Mutations in a nanobody designed against an Aeromicrobium DUF2255 family protein

The target was a DUF2255 family protein from Aeromicrobium, with this sequence: MSSENTTLVDEAGRSDEVTISGVGQPPDQVPIWIVKSGNDLYVRSYRGPTGRWYRRVREAGQAMLGIGGRQLEVRVEPVGDHDQAAINAAYVHKYGHYGPAYIGPMTSEDVVSTTLRLVPQ

The starting nanobody, numbered sequentially rather than by an antibody scheme, was: QVQLQESGGGLVQAGGSLRLSCAASGTIFKYFGFGWYRQAPGKERELVAGISSSGRTRYADSVKSRFTISRDNAKNTVYLQMNSLKPEDTAVYYCAARPPPGDGPYYWGQGTQVTVSS

Predicted complex (target, then binder):
């Protein structure tokens, strides 16, 4: 991973929100939450498996992240159930200050099932 | 339940200015992102400007440098300052509230008409 990509990954991890869009589409279409766990970035669909951005990105296997005005192309990888404990902890740590009404859905079964690992290209 | 009330629309000559306001109630305002959207007759609603809970802004290319979105957390109000107005800016302008996380359901105001005459 390039040093520029490492810098963007770190910035995304500390940003309250980023945007996600399809590759080749207008940038910065959908604001989303994002967490860093270890050296990897993860996102979840608040709307669960039926979320439009999630279905589009999952089908395409790739996306563009908007991070503080900069764009990062990523490949997406679904995350299995056995990897979720650390990712759940990252969401609670970063976003728990909003309170249970806002963080609770992000750790619910349907939303957890949409977890995507984002791999810079 | 979040309720949004837009105001400040009207008729203005090309080159003029308007300031739209969006008063929000029933929320913890500081946690929400907000946006202004517009819809011209026969067209789909489009984002004009957005502002995050932290104050970060973004704009559609068509309005960049002419429009400014801002928020006043003490007054629970979001503003859109529209300068150098053009006839193509004619539309109904809607305020939208985005609860965290930002890909959840939006709350919408009823809209305010902006008409720019040539």
């Amino acid at each position: 991973m390039s040093s520029e990509n490492t810098t963007l990954v770190d910035e995304a991890g500390r940003s309250d929100e980023v945007t996600i869009s399809g590759v080749g589409q207008p940038p910065d279409q959908v604001p989303i939450w994002i967490v860093k766990s270890g050296n990897d970035l993860y996102v979840r669909s608040y709307r669960g498996p039926t979320g439009r951005w999630y279905r589009r990105v999952r089908e395409a296997g790739q996306a563009m992240l908007g991070i503080g005005g900069r764009q990062l192309e990523v490949r997406v990888e679904p995350v299995g159930d056995h990897d979720q404990a650390a990712i759940n902890a990252a969401y609670v740590h970063k976003y728990g200050h909003y309170g249970p009404a806002y963080i609770g859905p992000m750790t619910s079964e349907d939303v957890v099932s949409t977890t995507l690992r984002l791999v810079p290209q | 339940q979040v309720q949004l009330q837009e105001s400040g629309g009207g008729l203005v000559q090309a080159g003029g200015s308007l300031r739209l306001s969006c008063a929000a109630s029933g929320t913890i305002f500081k946690y929400f992102g907000f946006g202004w959207y517009r819809q011209a007759p026969g067209k789909e609603r489009e984002l004009v400007a957005g502002i995050s809970s932290s104050g970060r802004t973004r704009y559609a290319d068509s309005v960049k440098s002419r429009f400014t979105i801002s928020r006043d957390n003490a007054k629970n109000t979001v503003y859109l300052q529209m300068n150098s107005l053009k006839p193509e800016d004619t539309a109904v302008y809607y305020c939208a509230a985005r609860p965290p996380p930002g890909d959840g359901p939006y709350y919408w105001g009823q809209g305010t008409q902006v008409t720019v005459s040539s």

All structures and binding outcomes described here are computational predictions, and none was measured.

The first mutant carried Arg58Ser and Gly102Asp and was predicted to bind far more weakly than the starting design, which served as the reference. Binder Arg58 in CDR2 had grazed target Thr19, Asp28 and Pro31, while Gly102 in CDR3 had only brushed that same proline. The mutant could not be placed reliably on the target. A carboxylate may be unwelcome beside the nonpolar proline ring, but such faint contacts did not establish a cause.

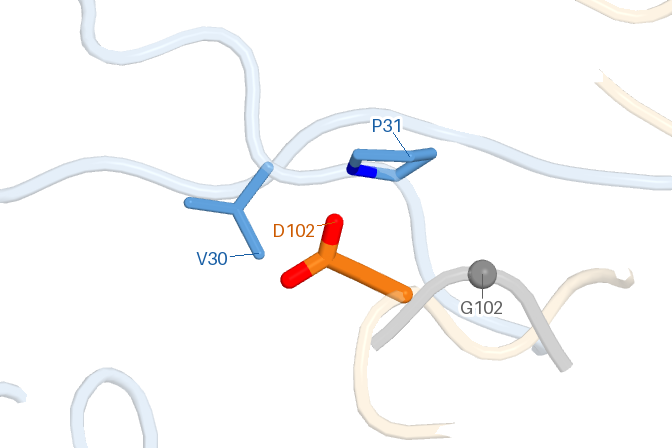
Gly102Asp is shown near target Val30 and Pro31, with the old side chain in gray, the new one in orange and target residues in blue. Throughout, dashed lines are the polar contacts of just the one model drawn; the text counts only contacts that most of the models share.

Tyr31Trp with Gly104Phe was disfavored by the calculation. In the reference, Tyr31 of CDR1 rested against target Tyr98, and the backbone of CDR3 Gly104 formed a hydrogen bond with target Arg47. Both mutations added bulk, and the second also restricted a flexible backbone. Either could have disturbed the fit, although the modelled complex was too uncertain to show how.

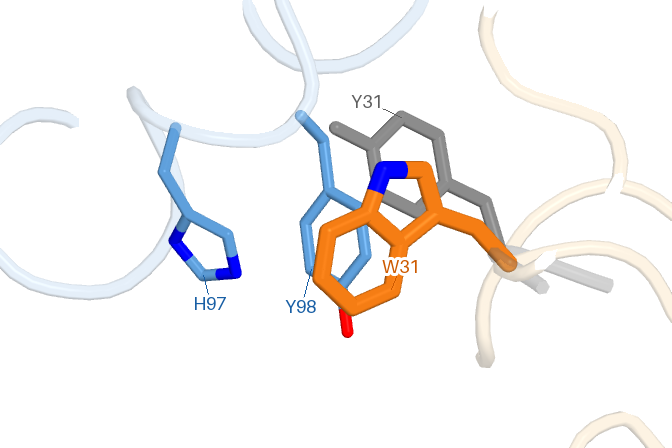
Tyr31Trp is shown with target His97 and Tyr98.

Combining Tyr31Thr and Asp103Gly was predicted to be very harmful. Binder Asp103 had anchored CDR3 through a backbone-to-backbone hydrogen bond with target Pro31 and further hydrogen bonds involving target Tyr46, Arg47 and Trp53. Glycine has no side chain to contribute to this network, and threonine removed the ring that lay on target Tyr98. No dependable binding orientation emerged.

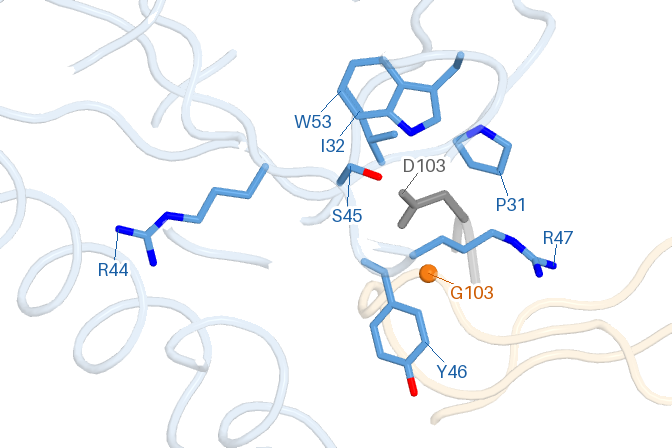
Asp103Gly is overlaid on the reference pose near target Pro31, Tyr46, Arg47 and Trp53.

The calculation strongly disfavored Pro99Ile with Pro100Phe. Binder Pro99 had scarcely reached target Tyr102, but Pro100 nestled among target Trp33, Tyr98 and Tyr102. Proline stacks well on aromatic rings and also stiffens a loop, so replacing two in a row may have cost both fit and shape. The mutant's position on the target remained unresolved.

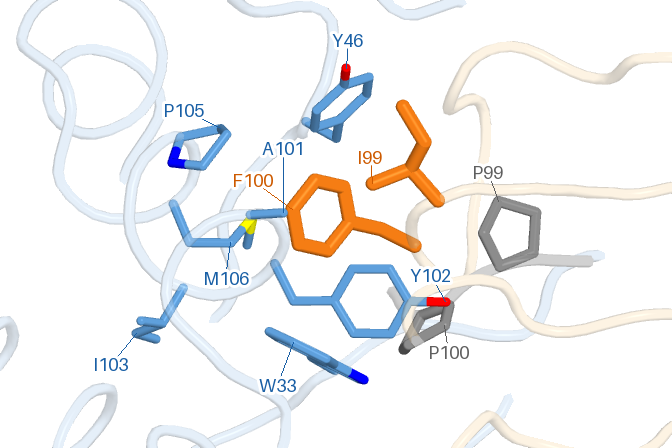
Pro99Ile and Pro100Phe are shown with target Trp33, Tyr46, Tyr102 and Met106.

A mutant bearing Tyr31Leu and Ser53Thr was predicted to bind much more weakly. Leucine replaced the ring that met target Tyr98, and threonine added a branch at a CDR2 position just within reach of target Asp16 and Tyr98. No reliable complex was obtained, and the original contacts did not explain so large an effect from such modest changes.

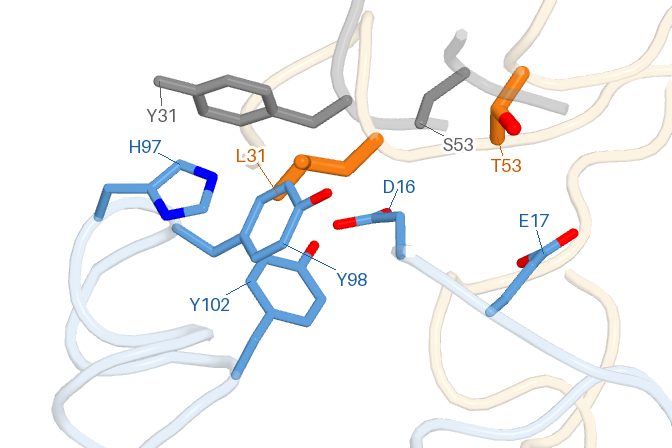
Tyr31Leu and Ser53Thr are shown with target Asp16, Glu17, Tyr98 and Tyr102.

Arg58Trp together with Pro101Trp was also heavily disfavored. Binder Arg58 was peripheral, whereas Pro101 sat against target Trp33, Tyr46 and Met106. That hydrophobic patch may suit a compact ring better than a large indole, though the model gave no trustworthy placement with which to check this.

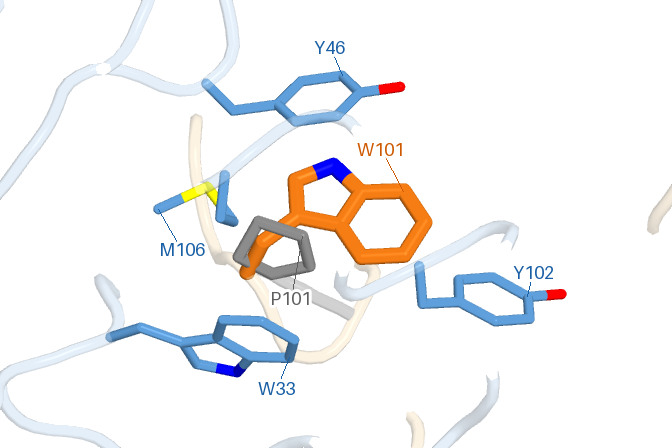
Pro101Trp is shown with target Trp33, Tyr46, Tyr102 and Met106.

When Pro100Phe and Pro101Trp were paired, the predicted harm was again large. These two binder prolines had together covered target Trp33, Tyr46, Tyr98, Tyr102 and Met106, and the mutant found no well-defined position there. An aromatic target surface evidently did not guarantee a good fit for larger aromatic side chains.

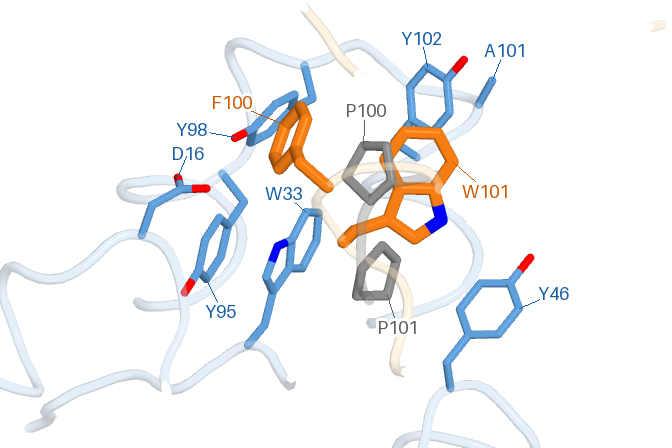
Pro100Phe and Pro101Trp are overlaid on the reference pose near target Trp33, Tyr46, Tyr98 and Tyr102.

The mutant with Arg98Tyr and Gly102Pro was predicted to bind far more tightly and became the reference. Binder Tyr98 kept the arginine's contact with target Pro31, and also lay against target Glu17 and formed a hydrogen bond with it. Where glycine had hardly touched the target, Pro102 now packed against target Pro31, Ile32 and Trp33, plausibly filling space while stiffening CDR3. Binder Ser52 and Arg58 gained contacts with target Glu17 and Thr19, respectively. Binder Asp103 gained a hydrogen bond to the backbone of target Arg47 but lost packing on Ile32 and Trp53, and binder Gly104 lost its hydrogen bond. The benefit could not be divided between the two mutations.

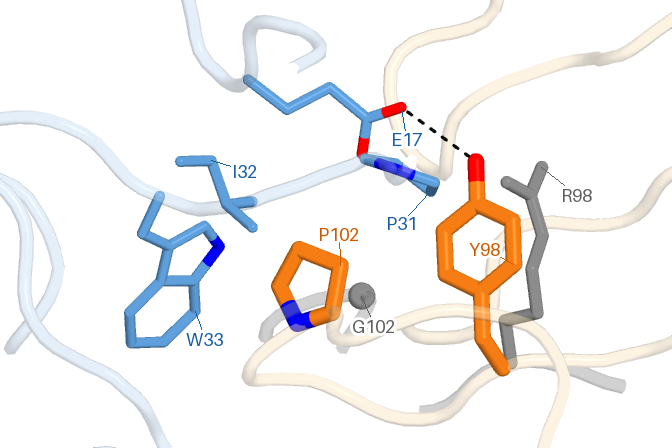
Arg98Tyr and Gly102Pro are shown with target Glu17, Pro31, Ile32 and Trp33.

Adding Phe32Leu and Gly104Asp was predicted to be helpful, and this mutant replaced the reference. Binder Phe32 had by then been only skimming target Tyr102, and leucine made no persistent contact. Gly104 had lain loosely near target Val30, Pro31 and Arg47, whereas Asp104 restored the backbone hydrogen bond to Arg47 and leaned against target Arg52. Binder Asp103 gave up its bond to the Arg47 backbone. A negative charge near two arginines was a plausible source of the gain, but it was not tested alone.

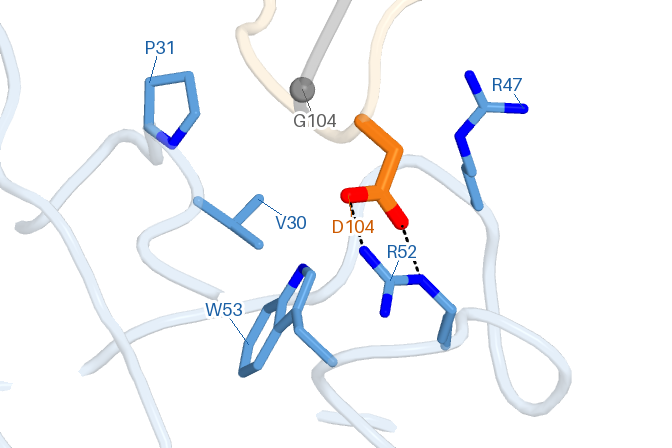
Gly104Asp is shown with target Val30, Pro31, Arg47, Arg52 and Trp53.

Tyr98Arg with Tyr106His was strongly disfavored relative to this new reference. Binder residue 98 touched target Pro31 as either tyrosine or arginine. At CDR3 position 106, histidine exchanged the tyrosine's packing on target Arg47 for a hydrogen bond. Broad ring surfaces may have mattered more than that bond, although the contacts changed too little to account for the size of the loss.

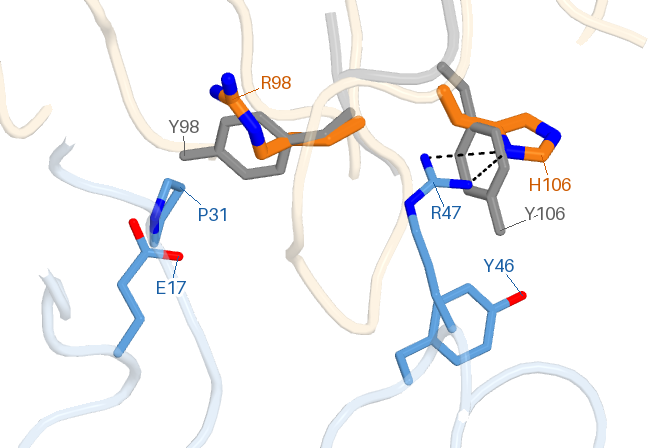
Tyr98Arg and Tyr106His are shown with target Glu17, Pro31, Tyr46 and Arg47.

Much weaker binding was predicted for Pro101Leu with Pro102Thr. The two binder prolines had flanked target Trp33, the first also reaching Tyr46 and Met106 and the second Pro31 and Ile32. The mutant could not be docked with any certainty. Leucine preserved hydrophobic character, so side-chain shape, loop rigidity or the polar threonine may have been responsible.

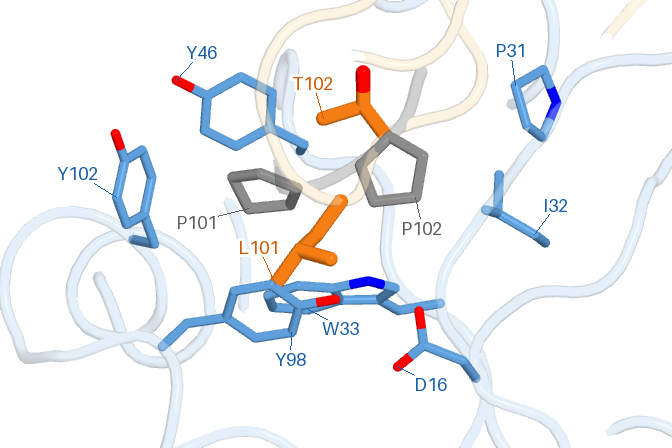
Pro101Leu and Pro102Thr are overlaid on the reference pose near target Pro31, Ile32, Trp33 and Tyr46.

Ser52Thr and Asp103Gly were together predicted to be very harmful. In CDR2, threonine kept the serine's contact with target Glu17, which binder Pro102 now touched too. Gly103 retained the backbone hydrogen bond with target Pro31 but lost the hydrogen bonds to target Trp53 and the Tyr46 backbone, as well as packing on Tyr46 and Arg47. This pointed to the missing aspartate side chain as the likelier cause.

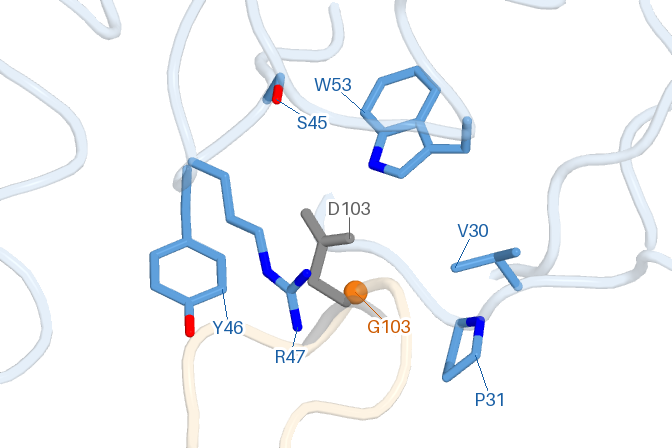
Asp103Gly is shown with target Pro31, Tyr46, Arg47 and Trp53.

Pairing Ser52Thr with Pro101Arg was likewise strongly disfavored. The first mutation slightly enlarged the residue beside target Glu17, while the second put a long, charged side chain where proline had met target Trp33, Tyr46 and Met106. Burying a charge there would probably be costly, but no credible arrangement of the complex was found.

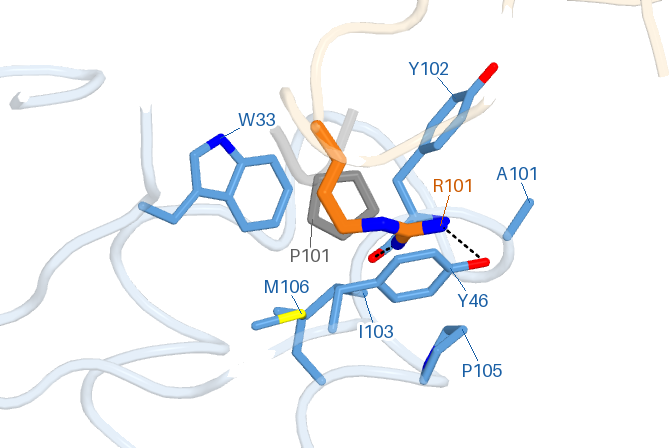
Pro101Arg is shown with target Trp33, Tyr46, Tyr102 and Met106.

The Ser53Asn and Asp103Trp mutant was predicted to bind far more weakly. Binder Ser53 had made only glancing contact with target Tyr98. Tryptophan at 103, however, replaced a small hydrogen-bond acceptor with a bulky ring that could not play the same part beside target Tyr46 and Trp53. The model did not settle on a binding mode.

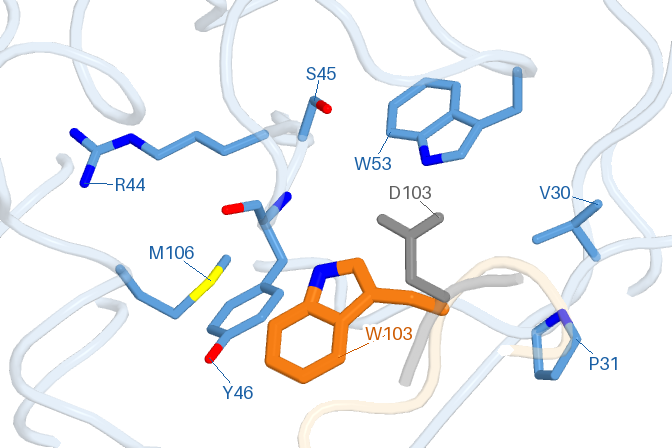
Asp103Trp is shown with target Pro31, Ser45, Tyr46 and Trp53.

Tyr31Leu with Pro102Leu was predicted to be harmless but offered no clear gain, so the reference was kept. Binder Tyr31 now lay against target Tyr102, and leucine maintained that contact. Leu102 preserved the proline's packing on target Pro31, Ile32 and Trp33 and extended to Glu17. Binder Leu47 and Arg58 also reached target Gln29, the arginine bonding to its backbone. In this background, neither an aromatic ring at 31 nor a proline at 102 appeared essential.

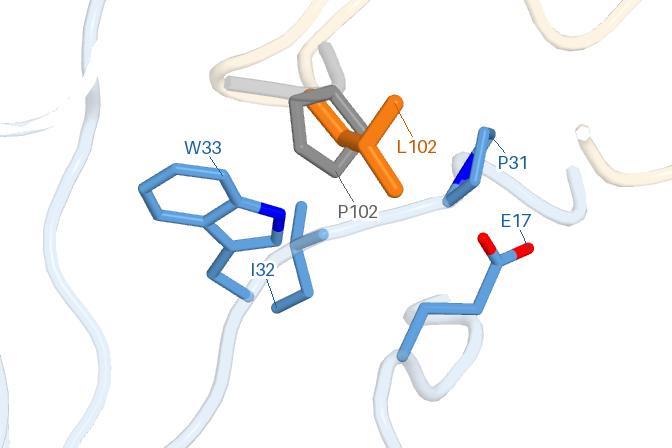
Pro102Leu is shown with target Glu17, Pro31, Ile32 and Trp33.

For Ser52Asn with Pro102Arg, the calculation indicated a large loss of binding. Binder Asn52 still touched target Glu17, and Arg102 formed a salt bridge with that glutamate while retaining contact with target Pro31, Ile32 and Trp33. Binder Asp103 regained its bond to the target Arg47 backbone, and binder Arg58 left target Pro31. The contacts did not readily explain the result, but the salt bridge may not have repaid the cost of a charge on a largely nonpolar surface.

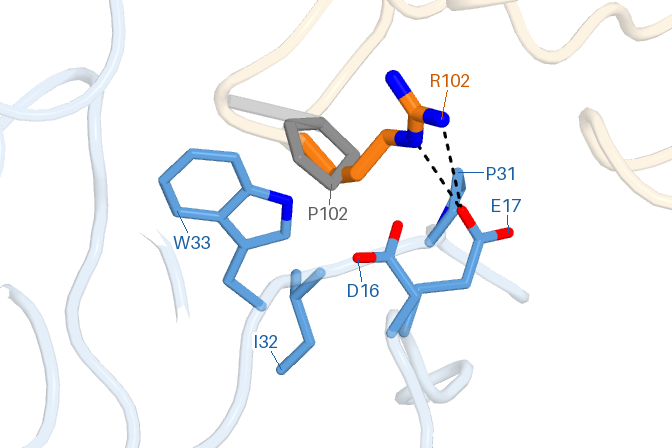
Pro102Arg is shown with target Asp16, Glu17, Pro31, Ile32 and Trp33.

Tyr98Asp combined with Tyr106Phe was predicted to be highly detrimental. Binder Phe106 packed on target Arg47 as tyrosine had, and binder Pro102 picked up a contact with target Glu17. Asp98, by contrast, lost target Pro31 and found no lasting partner. Removing the ring and placing a negative charge near Glu17 seemed the more probable cause, though a role for the Tyr106 hydroxyl was not excluded.

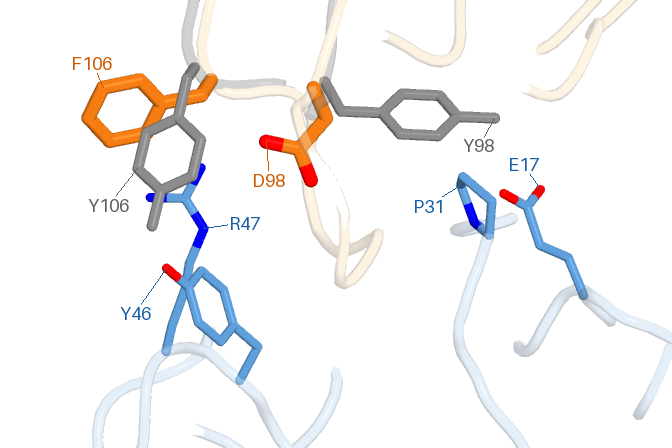
Tyr98Asp and Tyr106Phe are shown with target Glu17, Pro31, Tyr46 and Arg47.

The calculation heavily disfavored Pro102Asp with Pro105Glu. Binder Pro102 had covered target Pro31, Ile32 and Trp33, while Pro105 only grazed target Arg47. The mutations removed two backbone constraints and produced a run of four acidic residues in CDR3. Repulsion within the loop or poor nonpolar packing could explain why no convincing complex was predicted.

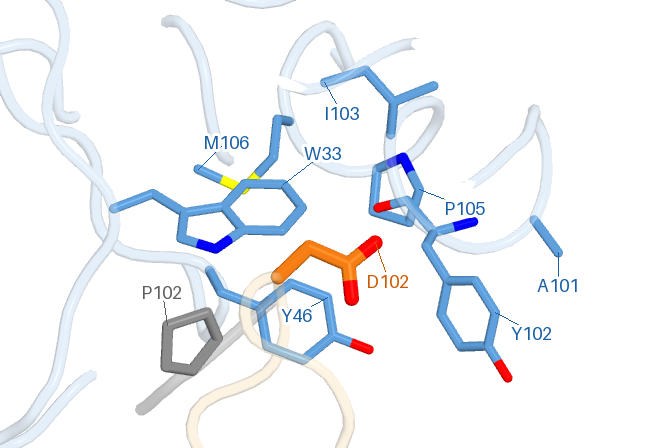
Pro102Asp is overlaid on the reference pose, with target Trp33, Tyr46, Tyr102 and Met106 drawn.

Pro102Val with Asp103Glu was predicted to weaken binding greatly, leaving the mutant's placement uncertain. Valine remained nonpolar at the position facing target Pro31, Ile32 and Trp33, but branches closer to the backbone than the tolerated leucine. Glutamate kept the charge at 103 but added a methylene, which may have carried the carboxylate past target Trp53 and the Tyr46 backbone.

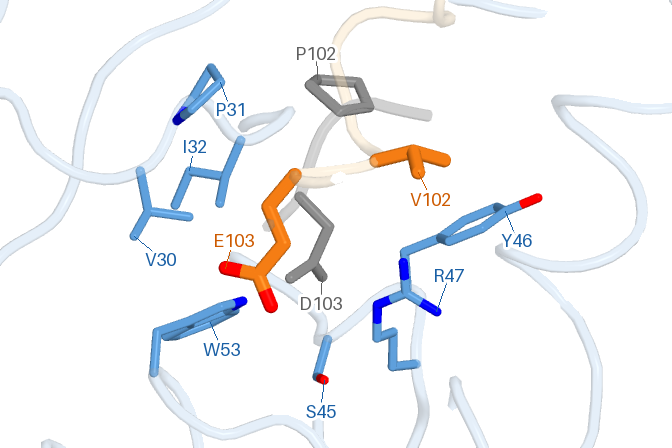
Pro102Val and Asp103Glu are shown with target Pro31, Ile32, Tyr46, Arg47 and Trp53.

The best design overall carried Phe32Leu, Arg98Tyr, Gly102Pro and Gly104Asp. Its interface was modelled with confidence, and it was predicted to bind far more tightly than the starting nanobody. Its sequence was: QVQLQESGGGLVQAGGSLRLSCAASGTIFKYLGFGWYRQAPGKERELVAGISSSGRTRYADSVKSRFTISRDNAKNTVYLQMNSLKPEDTAVYYCAAYPPPPDDPYYWGQGTQVTVSS

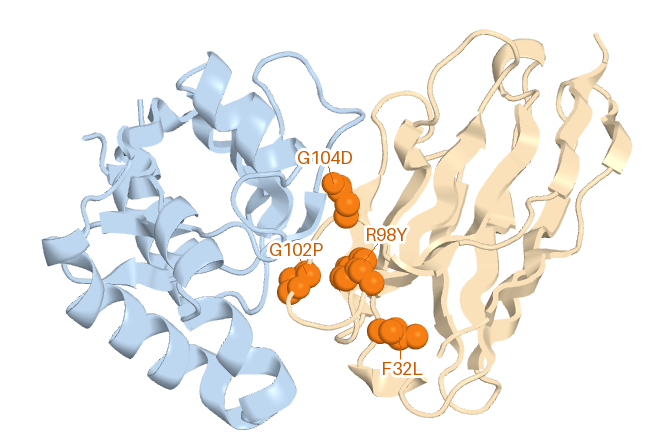
The whole final complex is shown with the target in pale blue, the binder in pale orange and side chains that differ from the start as orange spheres.

Because mutations always came in pairs, the preferences at single positions were inferred. The predictions favored an interface carried by CDR3, with compact prolines at binder positions 100 and 101 against target Trp33, Tyr46, Tyr98, Tyr102 and Met106. Position 102 suited a nonpolar residue, proline or leucine, over target Pro31, Ile32 and Trp33. Position 103 called for aspartate, hydrogen-bonded to target Trp53 and the Tyr46 backbone, and another aspartate at 104 sat well near target Arg47 and Arg52. Tyrosines at binder positions 98 and 106 packed on target Pro31 and Arg47, respectively. At the edge, binder Ser52 and Arg58 supplied supporting contacts, and position 31 accepted tyrosine or leucine in the improved background.

The calculations argued against large aromatics at binder positions 100 and 101, charged residues at 98, 101 and 102, and shortening, lengthening or enlarging Asp103. A new salt bridge or hydrogen bond was not enough on its own: the favored designs combined close nonpolar packing with short acidic side chains beside the target's hydrogen-bond donors and arginines.